# Designing a minibinder against TadA

The target was TadA from Armatimonas, the deaminase that converts adenosine 34 of an arginine tRNA to inosine.

Target sequence: MQTDAEHLLELIAFTKPYETPFGARIVDSATGTVLLQVVNQVAENNDPTAHAELLAVRLACQQRQSPSLAGFTLYSTCEPCPMCMGSLLWAELDRVVFGATIADAARHYAQIYIPAQEVAQRSDFQTIVEGPLLQAECYTLFPKP

The binder was a helical minibinder of 68 residues.

Starting sequence: DRDAKIKRLDEELERLYRTLDDLLDEYAEAMRDDSEEARKRRRRLLRQIRVITRRIMQVMEAREEAAN

Modelled complex:
């Protein structure tokens, strides 16, 4: 079974050819089987909510025909914003593992400065938030200096 | 002088990013195969990617310091 670092590195490689640093992958927590992965599509869809994490949740729930992702782990190249973290909590994910931080992303893009862990802690859900992992590697997806 | 140092650091950073891009392309190719050989190659590539990334971060830090 692949490690968290291997999943995240594979997500980096998947995300790299797109013109966005933001990718997300959903994995069965018990087997390590990849359910799906996507990138941010805000510009493509003219949809300000089409962040990689939220799209991943939406598509995964549709594919599974269930509003629940209990038993699954989400990997994100970047710490989920409060909107996305809320969607991950409503989906009941087991774990969320992220690479770069909101502070990293803020060097390049507007951000909402509420940590994903704080959102999770202020909820009734048991979702575990872990990160940063491979922070520097995920950060290389952001625009070069 | 400061400008020359920053230029050298930018040239080094460009070379390092090209190496990283090549390694990520190789990793993506190795992902297309579940063989034991491909898994071993992916593990070797992961180690190389981490080394190059640490160097990139060091060069970025040095550049930021030189600019101040």
């Amino acid at each position: 079974m692949q490690t968290d670092a291997e999943h995240l590195l594979e997500l980096i490689a998947f995300t790299k050819p797109y013109e966005t640093p933001f990718g997300a992958r959903i994995v069965d927590s018990a087997t390590g089987t990849v359910l799906l992965q996507v990138v941010n599509q805000v510009a493509e869809n003219n949809d300000p909510t089409a962040h990689a994490e939220l799209l991943a949740v939406r598509l995964a729930c549709q594919q599974r025909q269930s509003p629940s992702l209990a038993g699954f782990t989400l990997y994100s190249t970047c710490e989920p914003c409060p909107m996305c973290m809320g969607s991950l909590l409503w989906a009941e994910l087991d774990r969320v593992v992220f690479g770069a931080t909101i502070a990293d992303a803020a060097r390049h893009y507007a951000q909402i400065y509420i940590p994903a862990q704080e959102v999770a802690q202020r909820s009734d859900f048991q979702t575990i938030v872990e990160g940063p992992l491979l922070q520097a590697e995920c950060y290389t997806l952001f625009p070069k200096p | 002088d400061r400008d020359a140092k920053i230029k050298r650091l930018d040239e080094e950073l460009e070379r390092l990013y090209r190496t990283l891009d090549d390694l990520l392309d190789e990793y993506a190719e190795a992902m297309r195969d579940d063989s034991e050989e491909a898994r071993k190659r992916r593990r070797r590539l992961l180690r190389q990617i981490r080394v190059i990334t640490r160097r990139i971060m060091q060069v970025m830090e040095a550049r930021e310091e030189a600019a101040n």

The site on TadA comprised a helix near the N-terminus, bearing Leu9, Glu10, Ile12 and Lys16, and a helix near the C-terminus, bearing Ala136, Glu137 and Thr140 and followed by a loop with Lys144 and Pro145. The binder faced this mix of nonpolar and charged groups with its first and second helices.

All structures and outcomes here were computed, not measured, with each substitution judged by how favorable its predicted interface looked. Each round made one substitution in the best design so far, called the reference.

## Positions facing the target's N-terminal helix

The opening round made L46R in the binder's second helix, and predicted affinity was much higher. Leu46 had rested against the target's Leu9, and arginine, with its long aliphatic stem, kept that contact. The binder also settled differently. Its Tyr17 gained the target's Ala136 and Tyr139, and its Leu20 gained Ala136, while Tyr17, Leu24 and Tyr27 lost the target's Lys144, Lys16 and Glu10, respectively. The benefit may have come from this new seating. The variant became the reference.

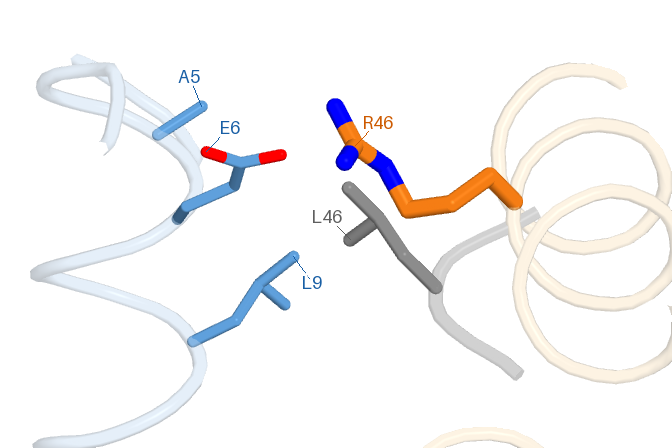
L46R, with the old side chain in gray, the new one in orange, and the target's Ala5, Glu6 and Leu9 in blue. Dashes in these pictures mark polar contacts in a single prediction; the description keeps to bonds found in a majority of the models.

Next came M31L in the first helix, which was expected to help greatly. Like methionine, leucine lay against the target's Glu10. Elsewhere, the binder's Ala28 met the target's Ala13, and Arg46 formed a salt bridge with the target's Glu6. A shorter, less flexible side chain may have let this end of the binder fit more snugly. The reference now carried both L46R and M31L.

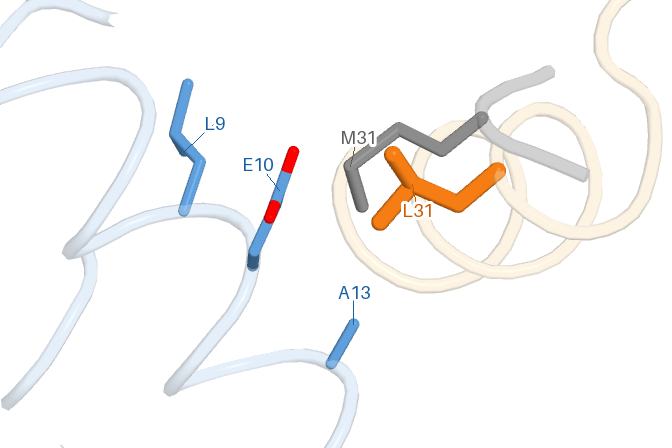
M31L beside the target's Leu9, Glu10 and Ala13.

## The periphery and the face toward the C-terminal helix

R8A left predicted affinity essentially unchanged. Neither arginine nor alanine at this first-helix position made a lasting contact with TadA, so removing the charge apparently cost the interface nothing. The reference stayed as it was.

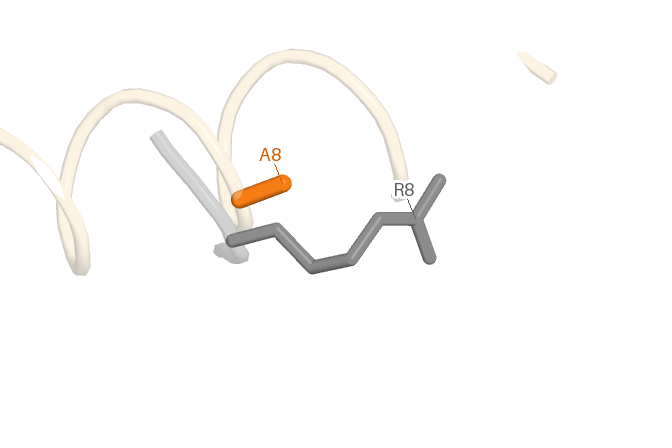
R8A, with no target residue near enough to be drawn.

With T53Y, in the second helix, predicted affinity was much lower. The binder's Thr53 had only grazed the target's Ala136 and Glu137, and with tyrosine the binder could no longer be placed reliably. A light contact need not mean spare room, and the ring was probably too bulky for the gap. The substitution was dropped.

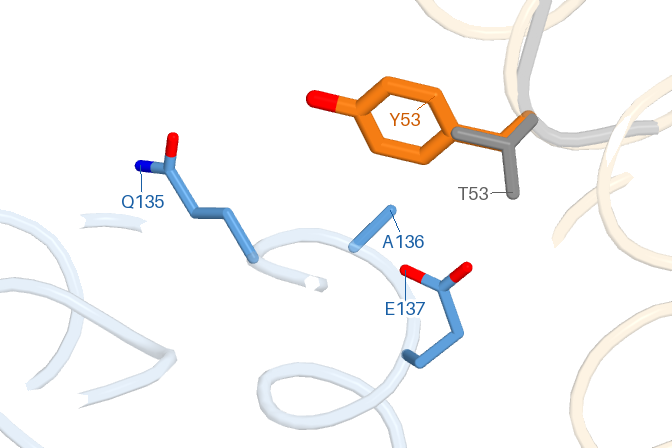
T53Y overlaid on the earlier design's pose, near the target's Gln135, Ala136 and Glu137.

Y17F was expected neither to help nor to hurt. In the first helix, Tyr17 had lain across the target's Ala136, Tyr139 and Thr140. Phenylalanine kept the first two contacts and lost the third, suggesting that the ring did the useful work and the hydroxyl was dispensable. The reference retained tyrosine.

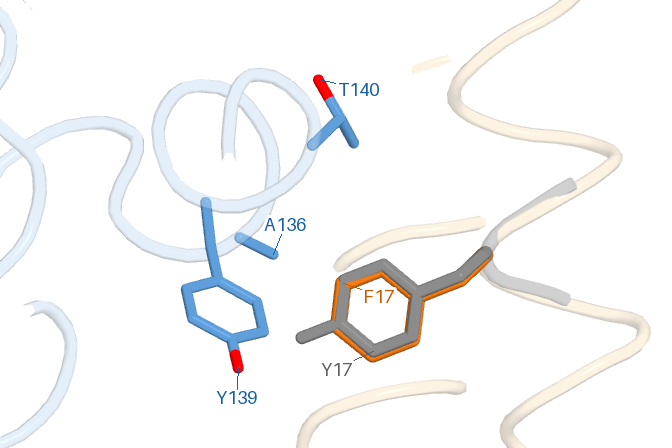
Y17F against the target's Ala136, Tyr139 and Thr140.

The round that made E14D gave about the same predicted affinity. The binder's Glu14, also in the first helix, had no consistent partner, and aspartate merely brushed the target's Pro145. The charge was conserved and the new contact marginal. It was not adopted.

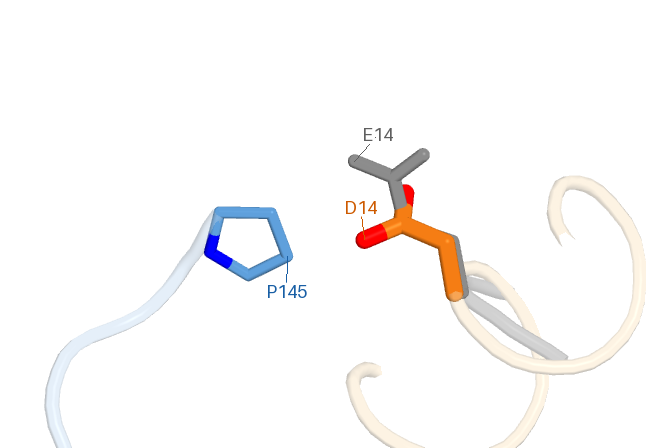
E14D near the target's Pro145.

For R41A, in the second helix, the prediction was likewise flat. Neither side chain engaged TadA in any sustained way, so this arginine, unlike the binder's Arg46, had no evident role at the interface. The reference was kept.

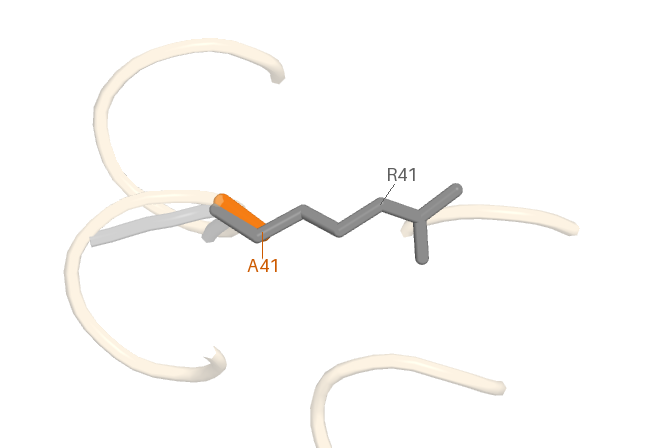
R41A, with no target residue within drawing range.

T53A was expected to hurt badly. Alanine sat more closely against the target's Ala136 and Glu137 than threonine had, but the binder moved. Its Leu13, Tyr17 and Ile49 regained their starting partners on the target, Pro145, Lys144 and Leu9. Meanwhile Tyr17 lost Ala136 and Tyr139, and Leu20 lost Ala136, undoing the contacts gained with L46R. Since larger and smaller residues both fared poorly, Thr53 may have served as a spacer, and it stayed.

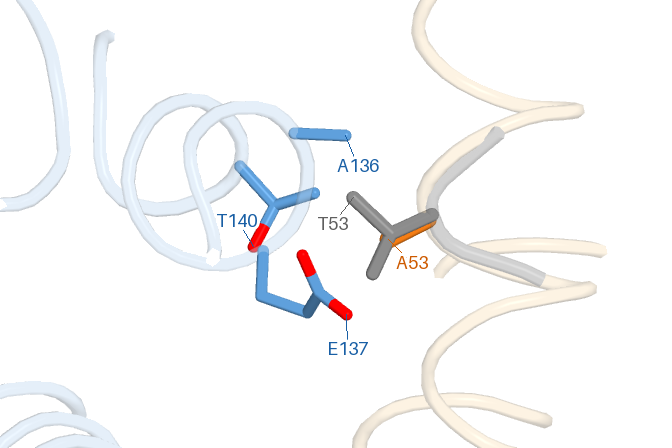
T53A, with the old binder overlaid on the new pose, beside the target's Ala136, Glu137 and Thr140.

## Across the two target helices

L31Y lowered predicted affinity sharply. Tyrosine still touched the target's Glu10, as leucine had, but the binder was displaced. Its Tyr27 regained Glu10, Asp21 leaned on the target's Lys16, and Tyr17 returned to Lys144, while the contacts that Tyr17 and Leu20 had gained with L46R disappeared. With leucine preferred over both methionine and tyrosine, the position seemed to suit a compact nonpolar residue. Leu31 remained.

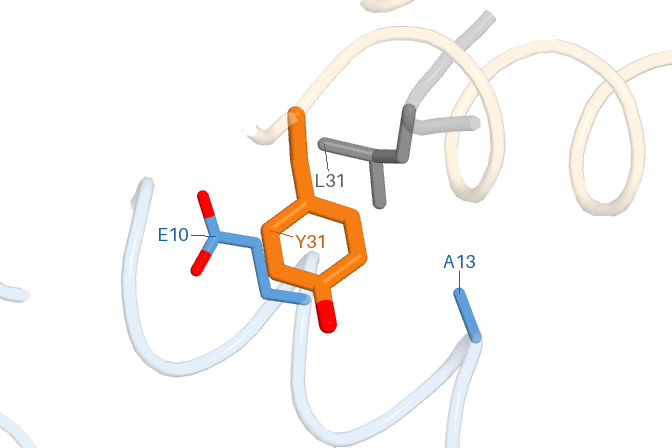
L31Y next to the target's Glu10 and Ala13.

Predicted affinity was also far lower with L20R, in the first helix. Leu20 had covered the target's Ala136, Glu137 and Thr140, whereas the arginine variant gave no dependable binding arrangement. Even with a glutamate nearby, a long charged group was probably hard to accommodate on a patch suited to nonpolar packing. It was set aside.

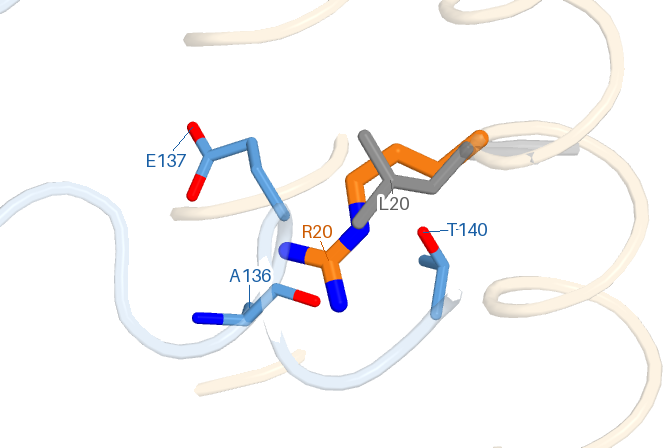
L20R overlaid on the earlier design's pose, by the target's Ala136, Glu137 and Thr140.

A28S, also in the first helix, was expected to hurt a great deal. Alanine and serine both contacted the target's Ala13, so the contacts alone did not explain the loss. Possibly the hydroxyl gave up water without finding a hydrogen-bond partner opposite that methyl group. The reference kept alanine.

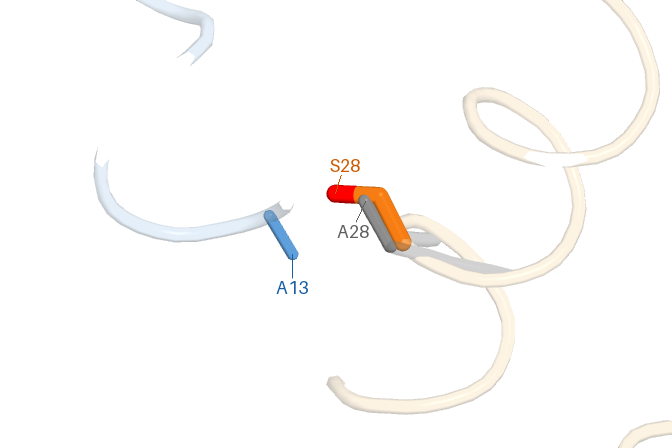
A28S facing the target's Ala13.

E61D made no appreciable difference to predicted affinity. Late in the binder's second helix, neither acidic residue held a contact with TadA, so the shorter side chain had nothing to lose there. It was not carried forward.

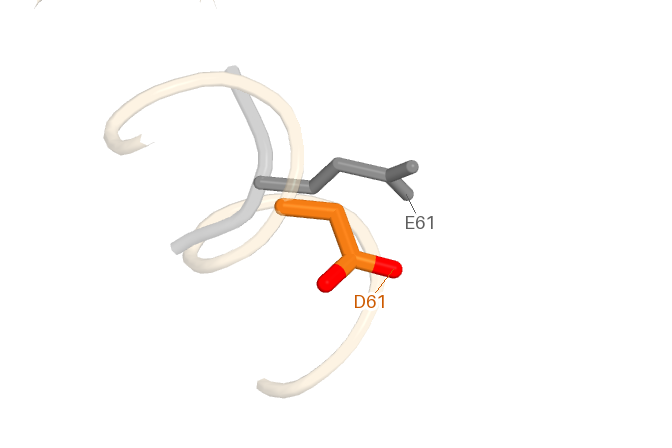
E61D, with no target residue close enough to appear.

Reversing a charge with R46E made predicted affinity much lower. Glutamate still touched the target's Leu9, but the salt bridge to its Glu6 gave way to two negative charges close together. The binder shifted, bringing its Thr53 and Met57 against the target's Ala136, while Tyr17 and Leu20 left that residue and Tyr17 exchanged Tyr139 for Lys144. Repulsion was a likely cause, consistent with arginine also outperforming neutral leucine. Arg46 was retained.

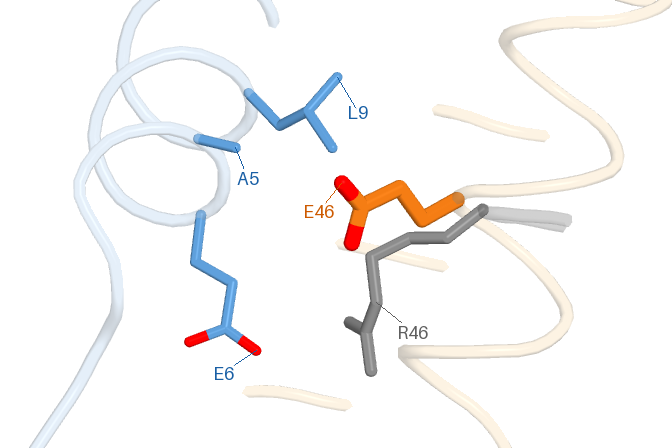
R46E near the target's Ala5, Glu6 and Leu9.

## Along the binder's first helix

L20Q was expected to hurt severely. In place of leucine's packing against the target's Ala136, Glu137 and Thr140, glutamine made hydrogen bonds to its Lys16 and Thr140. The binder moved, its Tyr17 left Ala136 and Tyr139, and its Asp21 lost the salt bridge to the target's Lys144. Together with L20R, this suggested that polar groups could not replace a nonpolar anchor, even when they found partners. Leu20 stayed.

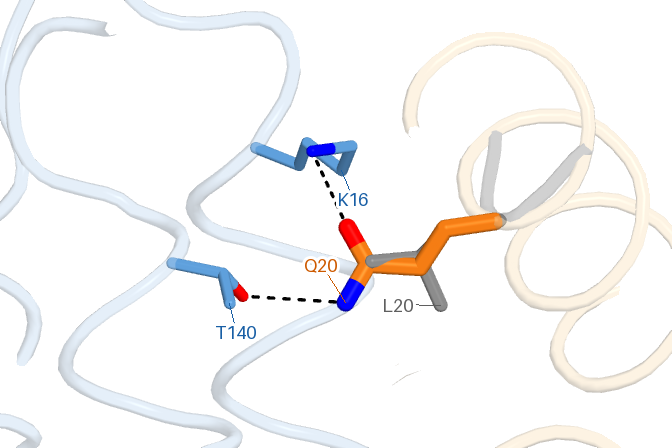
L20Q, with the old binder overlaid on the new pose, near the target's Lys16 and Thr140.

With A28T, predicted affinity was lower, though the loss was smaller than with serine. Threonine preserved alanine's contact with the target's Ala13. Size alone could not explain this order, since threonine is larger than serine. Perhaps both paid for a hydroxyl, and threonine's methyl group partly compensated. Ala28 was kept.

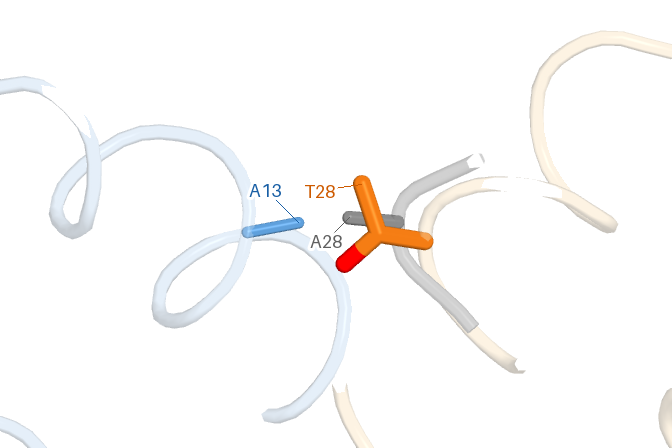
A28T opposite the target's Ala13.

D21Y brought a large drop in predicted affinity. The binder's Asp21 had formed salt bridges with both Lys16 and Lys144 of the target, whereas tyrosine only lay against Lys16. The binder slid, its Leu13 reaching the target's Pro145 while Tyr17 and Leu20 came off Ala136. A carboxylate between two lysines probably helped fix its position, which a neutral ring could not do. The substitution was discarded.

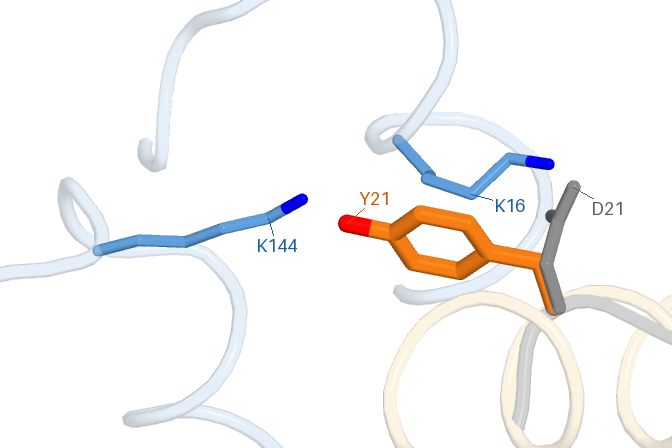
D21Y, with the old binder overlaid on the new pose, near the target's Lys16 and Lys144.

After L24Y, predicted affinity was about level with the reference. Leu24 had contacted the target's Glu137 and Thr140, but tyrosine lay against Leu9, Ile12, Ala13 and Lys16 on the other target helix. The binder shifted, and its Tyr17 and Leu20 again lost the contacts gained with L46R. The ring's broad new packing may have offset that loss, so such a shift was not invariably costly. The reference was unchanged.

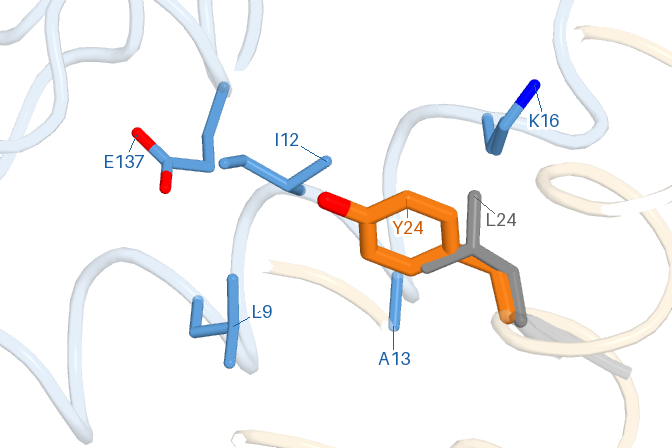
L24Y, with the old binder overlaid on the new pose, among the target's Leu9, Ile12, Ala13, Lys16 and Glu137.

Y27M was expected to hurt considerably. The binder's Tyr27 had rested on the target's Leu9, which methionine scarcely reached. In the altered arrangement, Tyr17 hydrogen-bonded to the backbone of the target's Thr140 but lost Ala136 and Tyr139, and Leu20 also left Ala136. A broad, rigid ring seemed to support this end of the interface better than a flexible chain. Tyr27 remained.

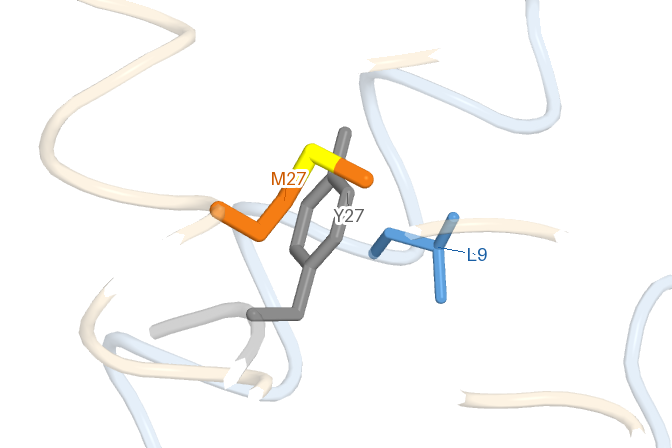
Y27M beside the target's Leu9.

## The interface as a whole

The best design was the reference carrying L46R and M31L. Its interface was modelled with confidence, and its predicted affinity was much higher than that of the starting design.

Final sequence: DRDAKIKRLDEELERLYRTLDDLLDEYAEALRDDSEEARKRRRRLRRQIRVITRRIMQVMEAREEAAN

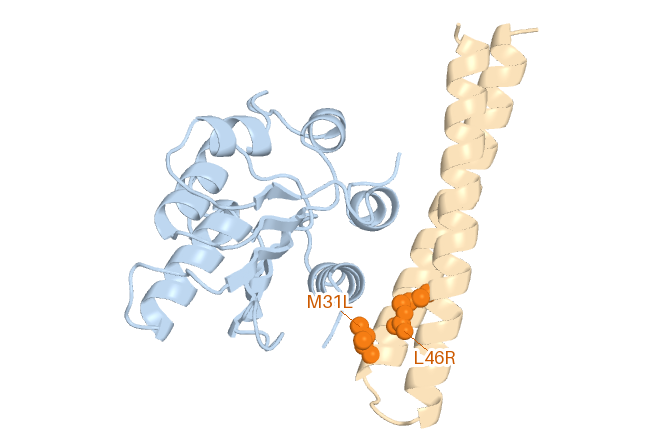
The final complex, with the target in pale blue, the binder in pale orange, and the side chains changed from the start as orange spheres.

On TadA's C-terminal helix, the predictions favored an aromatic ring at binder position 17, either tyrosine or phenylalanine, and a nonpolar leucine at 20, with threonine at 53 nearby. Position 24 accepted leucine or tyrosine, in different arrangements. Along the N-terminal helix, they favored the binder's Tyr27 against the target's Leu9, a small nonpolar Ala28 against Ala13, and a compact Leu31 against Glu10.

The favored charges complemented the target's, with the binder's Arg46 opposite Glu6 and its Asp21 between Lys16 and Lys144. The binder's Asp25 also paired with Lys16 and its Ile49 lay against Glu137, though neither was varied. The substitutions tried at 8, 14, 41 and 61 mattered little. The predictions argued against polar side chains at 20 and 28, a negative charge at 46, methionine at 27, tyrosine at 21 or 31, and either enlarging or trimming the threonine at 53.